Substitutions in a minibinder against a Gemmatimonadales DUF4287 domain-containing protein

The starting design is a 78-residue helical minibinder that lays its first two helices and their connecting loop against a DUF4287 domain-containing protein from a Gemmatimonadales bacterium.

Target: MTKKGSATVKSDDYAILAGRSDAVLEARTGRTWTQWVDLLDSAGASAWPHPAIARHIIDTYGLSGWWAQGVTVGYERIKGLRAVGQRRDGRFEVTKSRMFAVPLERLYEAFHDAHVRRRWLTGVEPEIRASTPDRSMRMGWPDGTSVAIGFTRRGESKSQAAIQHERLPDGATAVRMKEFWSERLDALTKVLAPATGKTAPAGPS

Starting binder: MSLDEILLFLSDFIDEIMDVNEDDFTEDELKEFEELEDEGEEVFEELIAGESDNAEEELRAIMRALRRLFRRVRRRLQ

Co-folded model of the target and the binder:
Amino acid sequence: MTKKGSATVKSDDYAILAGRSDAVLEARTGRTWTQWVDLLDSAGASAWPHPAIARHIIDTYGLSGWWAQGVTVGYERIKGLRAVGQRRDGRFEVTKSRMFAVPLERLYEAFHDAHVRRRWLTGVEPEIRASTPDRSMRMGWPDGTSVAIGFTRRGESKSQAAIQHERLPDGATAVRMKEFWSERLDALTKVLAPATGKTAPAGPS
Amino acid sequence: MSLDEILLFLSDFIDEIMDVNEDDFTEDELKEFEELEDEGEEVFEELIAGESDNAEEELRAIMRALRRLFRRVRRRLQ
């Protein structure tokens, strides 16, 4: 399968698409747009959700959060991952992330395997529309909204899920979904916890 | 707020203000812009550290000031 599109945006257009000049970017971050795009493309950042790109820049290159965000937004615009002006629609989204004391593969399977998922993501039957094992997943919600999930390895037995529930119609819905995700991720922590009892399954007598 | 929530929150503000042609600004307006960005950078680090109950409101105040600055510049150029 051939990935298309990354070479169609010319480097001369990067600053225009990003919305800040190379002169300012270089003064504040030490690199031009071409340099940032090359570094981030080499890391595979075009496949990451926004927070993962920003964190990578902070952790790897030591930028302040403010300028890491500037680089991230500009990069997303250059790569076609963020449409200029779409945010003007006033659509809402909820983000939640959570660390779990399990290997990455275990965390991914807790979202992907319907039997495991039903133990913690109660009250909804989402449809998995796309997934890349151990990296990302997109779910369709019964109300027609969409959920993007990013998975990140943080250690041999430590992993992170970053949830983005998109295109919510209003702020009240966003508040409710923020609470919902908080509660469901708490339940996921319990499902993934080591067994709390050594009770063998016993058929009722 | 989690770090990811903070990063997504700021991304909308950054997206809103990233459309800058420095030739449109007077010297005084550029200085005001730079000072507001420096303040925003400082407050955002407080948000990331999770150490300030007021950092989110301070950031919103800075973003309001940036919006006013950009509106002044655009009106002057019409």

In binder helix 1, L7 packs on target P51, A54 and Q69, I14 covers target W66, Q69 and V73, and D15 pairs with target R77. The loop runs past target R20, while helix 2 offers E37 and E41 to target R20 and R28. All structures and outcomes here are predictions, with no measured affinities behind them. Each round changes the reference, meaning the best design so far.

Round 1. D4E is predicted to be tolerated, and the reference stays. In a shifted pose, this helix 1 residue still packs on target P51 but loses its salt bridge to target R55, suggesting that the bridge is dispensable.

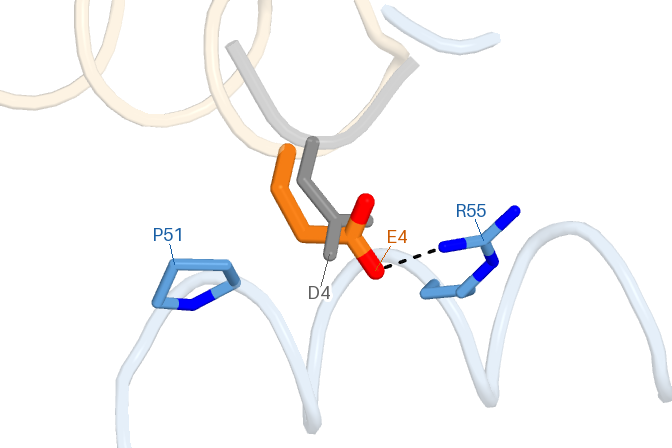
D4E beside target P51 and R55, with the old side chain gray, the new one orange and target residues blue. Each close-up shows one of several predicted models, with close polar atoms joined by dashes; the text goes by what most predictions agree on, which may be fewer bonds.

Round 2. E5W scores level with the reference and is not kept. The helix 1 glutamate has no steady partner. Tryptophan reaches target R138 as the pose shifts, but the added packing brings no evident benefit.

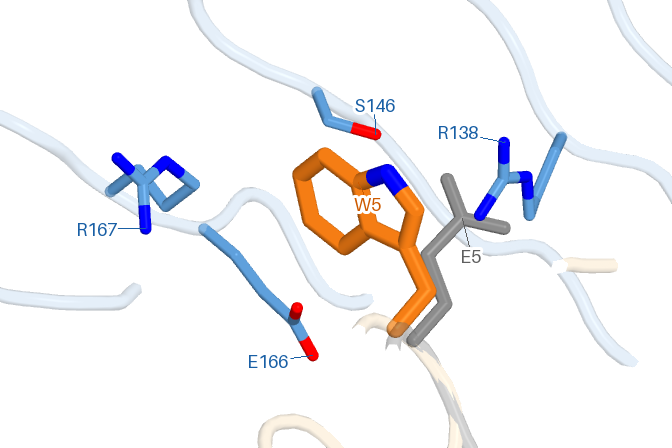
E5W with target R138, S146, E166 and R167.

Round 3. With M18K+E41D, predicted affinity falls sharply. Loop residue M18 packs on target R20, W33, G70 and V73, whereas lysine loses that packing and puts a positive charge near R20. In helix 2, the shorter D41 keeps its hydrogen bond to target S64 but loses the salt bridge to target R28. Either change could be responsible, and neither is kept.

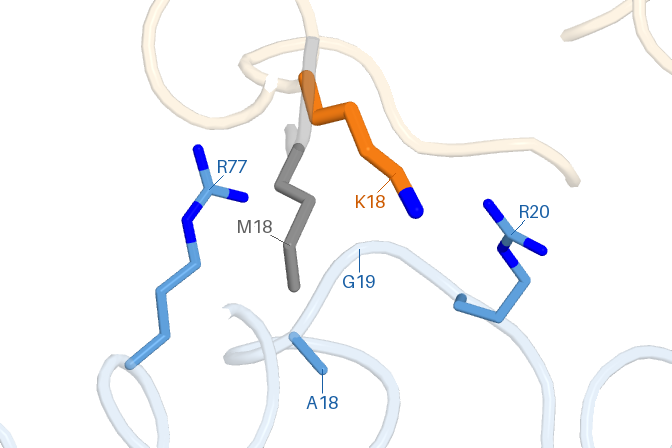
M18K with target A18, G19, R20 and R77.

Round 4. L8E+M18Q is a predicted gain and becomes the reference. In helix 1, L8 packs on target H50 and P51, while E8 only grazes the surface. Q18 gives up packing on target W33 and V73 but hydrogen-bonds to the backbone of target A18 and G70. A neutral amide plausibly suits this spot, with backbone groups to bond to and arginines nearby, though the two substitutions cannot be credited separately.

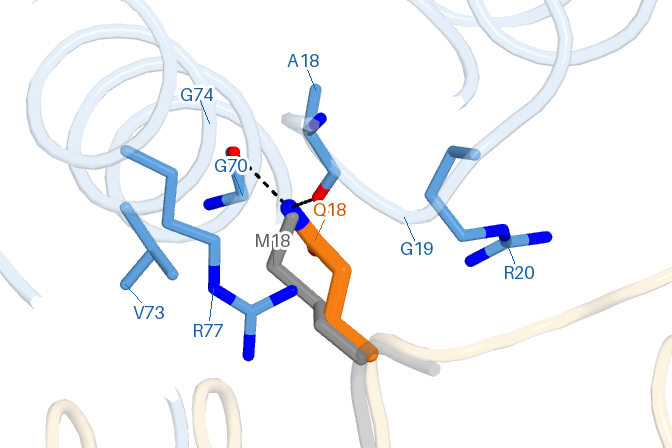
M18Q with target A18, G19, R20, G70 and R77.

Round 5. E45D scores far below the reference. The helix 2 glutamate packs on target S64 and hydrogen-bonds to the backbone of target G65. Aspartate, one methylene shorter, hardly reaches S64, and in the shifted pose binder F13 and I14 leave target W66. Reach appears to matter here.

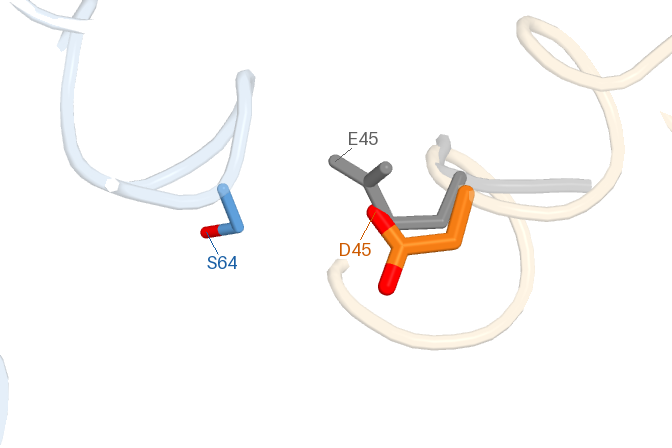
E45D with target S64.

Round 6. E22D brings a large predicted loss. Loop residue E22 hydrogen-bonds to target S21, and aspartate adds a bond to its backbone and a salt bridge with target R20. However, the pose shifts, binder F13 and I14 lose target W66, and binder Q18 loses its bond to target A18. The local gains may come at the expense of the wider fit.

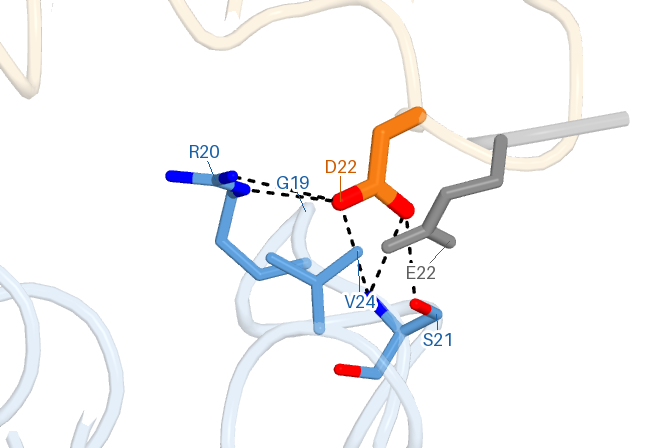
E22D with target G19, R20, S21 and V24.

Round 7. L7Y+D15Q, both in helix 1, is predicted to be severely damaging. Tyrosine trades leucine's contact with target A54 for target I58 and G65, and drops the backbone hydrogen bond with target Q69. Q15 still hydrogen-bonds to target R77 but cannot form aspartate's salt bridges with R77 and R82. The binder shifts, and its F13 and I14 again lose target W66. This round alone cannot divide the blame.

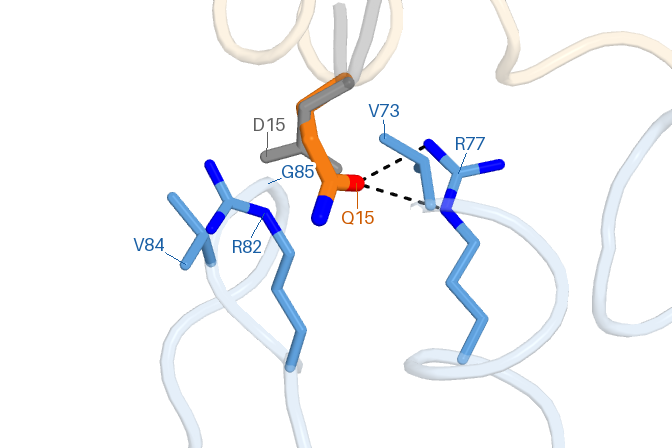
D15Q with target V73, R77 and R82.

Round 8. Predicted affinity drops steeply with G40M. This helix 2 glycine lies just at the edge of target W66. Methionine packs on the ring, but the pose moves and binder D15 loses contacts with target V73 and R77. The likely reading is that there is too little room for a long side chain.

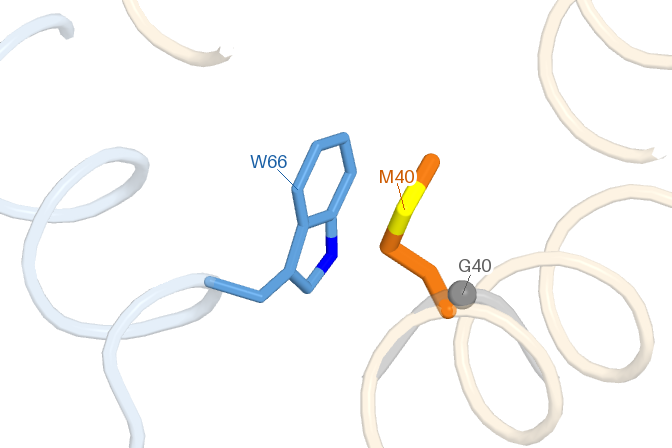
G40M with target W66.

Round 9. S11G is predicted to be advantageous and joins the reference. The helix 1 serine packs on target H50, which glycine only brushes. Meanwhile, binder L7 gains target P51 and R55 while giving up packing on target Q69, which binder L10 picks up. Glycine usually costs helix stability, but removing the side chain may let this helix seat better.

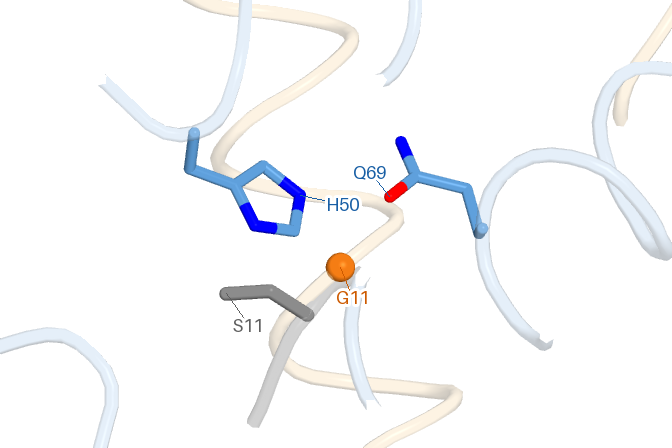
S11G with target H50 and Q69.

Round 10. E22D, now on the G11 background, again scores far below the reference. Both acids contact target R20, S21 and V24, and aspartate adds a bond to the S21 backbone, so local contacts do not explain the result. Farther off, binder I14 and I17 lose target W66, echoing round 6.

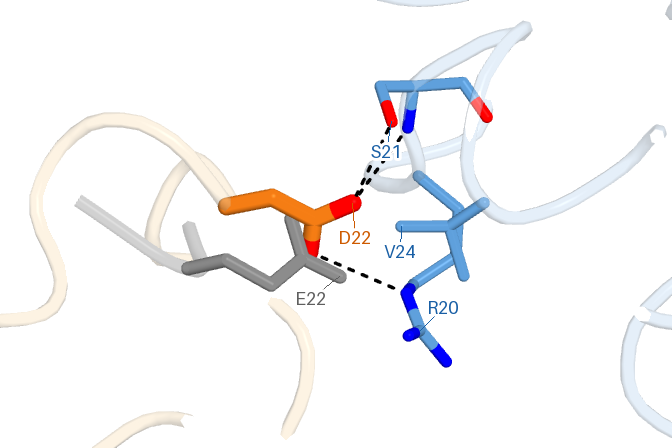
E22D with target R20, S21 and V24.

Round 11. D15Q alone leaves predicted affinity about unchanged and is not adopted. The salt bridges to target R77 and R82 go, but glutamine hydrogen-bonds to R77 and to the backbone of target A83 and Q86, which may compensate. That makes L7Y the likelier culprit in round 7, although the background differs.

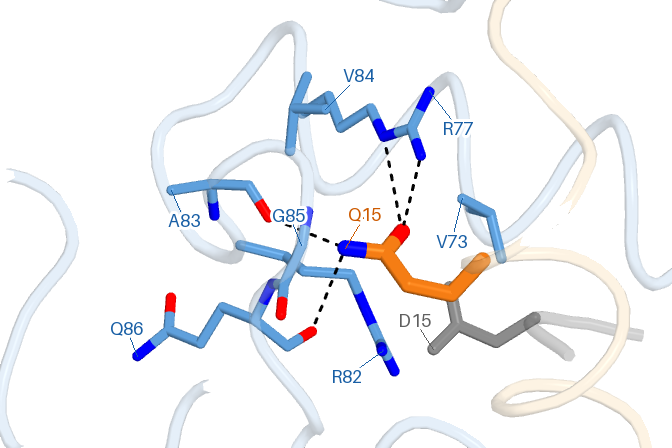
D15Q with target R77, R82, A83 and Q86.

Round 12. G11F is a heavy predicted loss. Where glycine makes little contact, phenylalanine packs on target H50, Q69, T72, V73 and R82. The pose shifts, with binder D4 and L7 losing target P51 and L7 also losing target A54. The ring seems to act as a wedge, consistent with glycine scoring above serine.

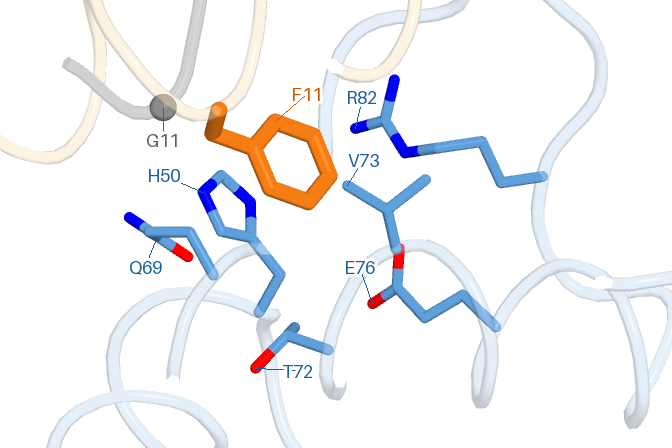
G11F with target H50, Q69, T72, V73 and R82.

Round 13. L7Y+I14H scores below the reference. Tyrosine keeps leucine's partners and adds target H50 and I58. Histidine stays on target W66 and Q69 and bonds to the W66 backbone, but loses isoleucine's packing on target V73. Extra bulk at 7 or polarity at 14 could explain the loss.

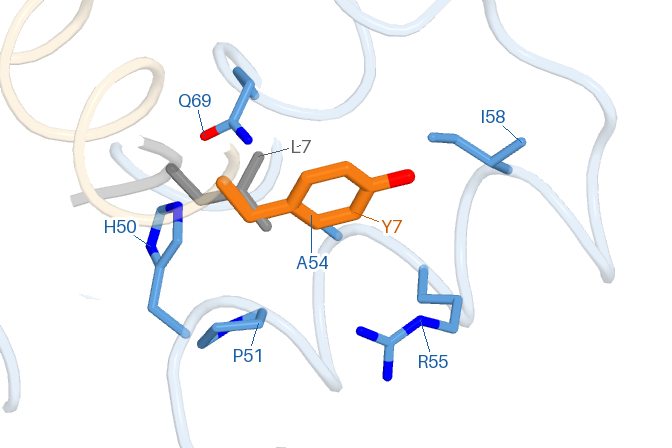
L7Y with target H50, P51, A54, R55, I58 and Q69.

Round 14. With L7V+E41M, predicted affinity falls a long way, and the complex cannot be modelled reliably enough to read new contacts. Valine has less reach than the leucine that packs on target P51, A54 and R55, and methionine cannot reproduce glutamate's salt bridge to target R28. Either might matter.

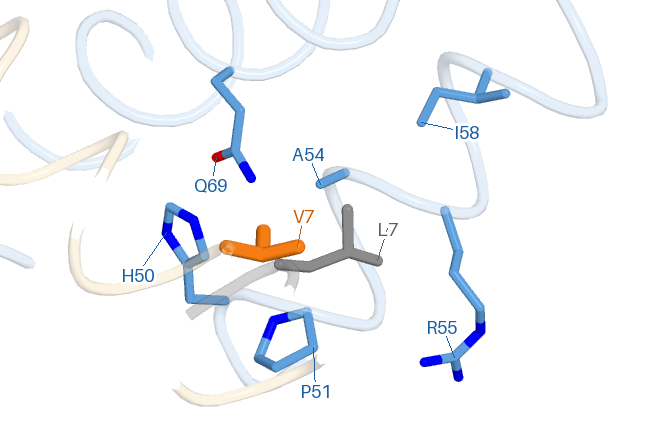
L7V laid onto the earlier pose, with target P51, A54, R55 and Q69.

Round 15. D15Q+E22D is predicted to be damaging, though less so than E22D alone. Q15 again swaps salt bridges for hydrogen bonds to target R77, A83 and Q86. D22 keeps the bridge to target R20 and gains a backbone bond with target G19, but leaves target V24. The pose shifts, and binder I14 and I17 lose target W66. The single substitutions point to E22D as the cause.

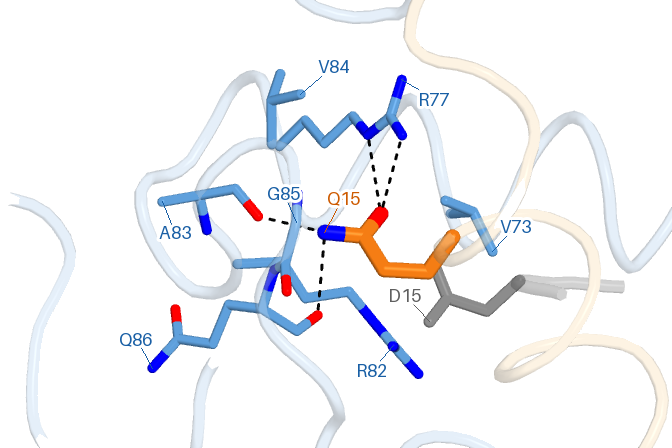
D15Q with target R77, R82, A83 and Q86.

The best design overall carries L8E+S11G+M18Q. It scores far above the start, and its interface is modelled with confidence.

Final binder: MSLDEILEFLGDFIDEIQDVNEDDFTEDELKEFEELEDEGEEVFEELIAGESDNAEEELRAIMRALRRLFRRVRRRLQ

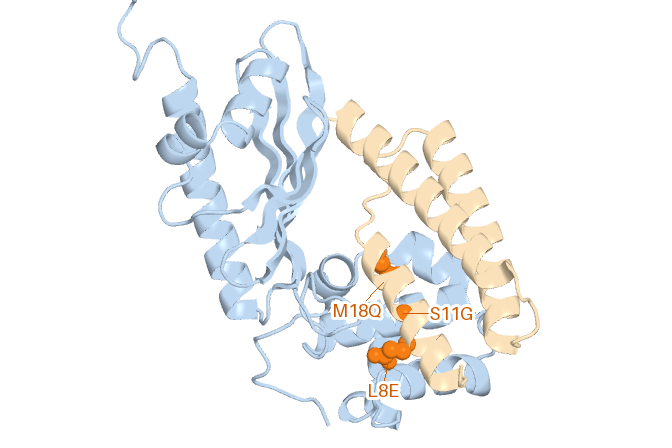
The final complex, with the target pale blue, the binder pale orange and side chains that differ from the start as orange spheres.

The predictions favor a hydrophobic center on target W66, Q69 and V73, supplied by binder L10, I14, I17 and F44, with L7 against target P51, A54 and R55. Loss of the contact between I14 and W66 accompanies many of the predicted losses. Glycine is preferred at binder positions 11 and 40, where bulk appears to displace the binder.

Around that center, the predictions favor acids facing the target's arginines, with the full length of glutamate at binder positions 22 and 45. Position 15 accepts aspartate or glutamine, and positions 4 and 5 tolerate the changes tried. Evidence from paired substitutions alone more tentatively supports L7, E8, I14, Q18 and E41. Avoid shortening the glutamates, crowding the glycine sites and, probably, placing a positive charge beside target R20. An added contact seems worth little if it unseats the rest of the interface.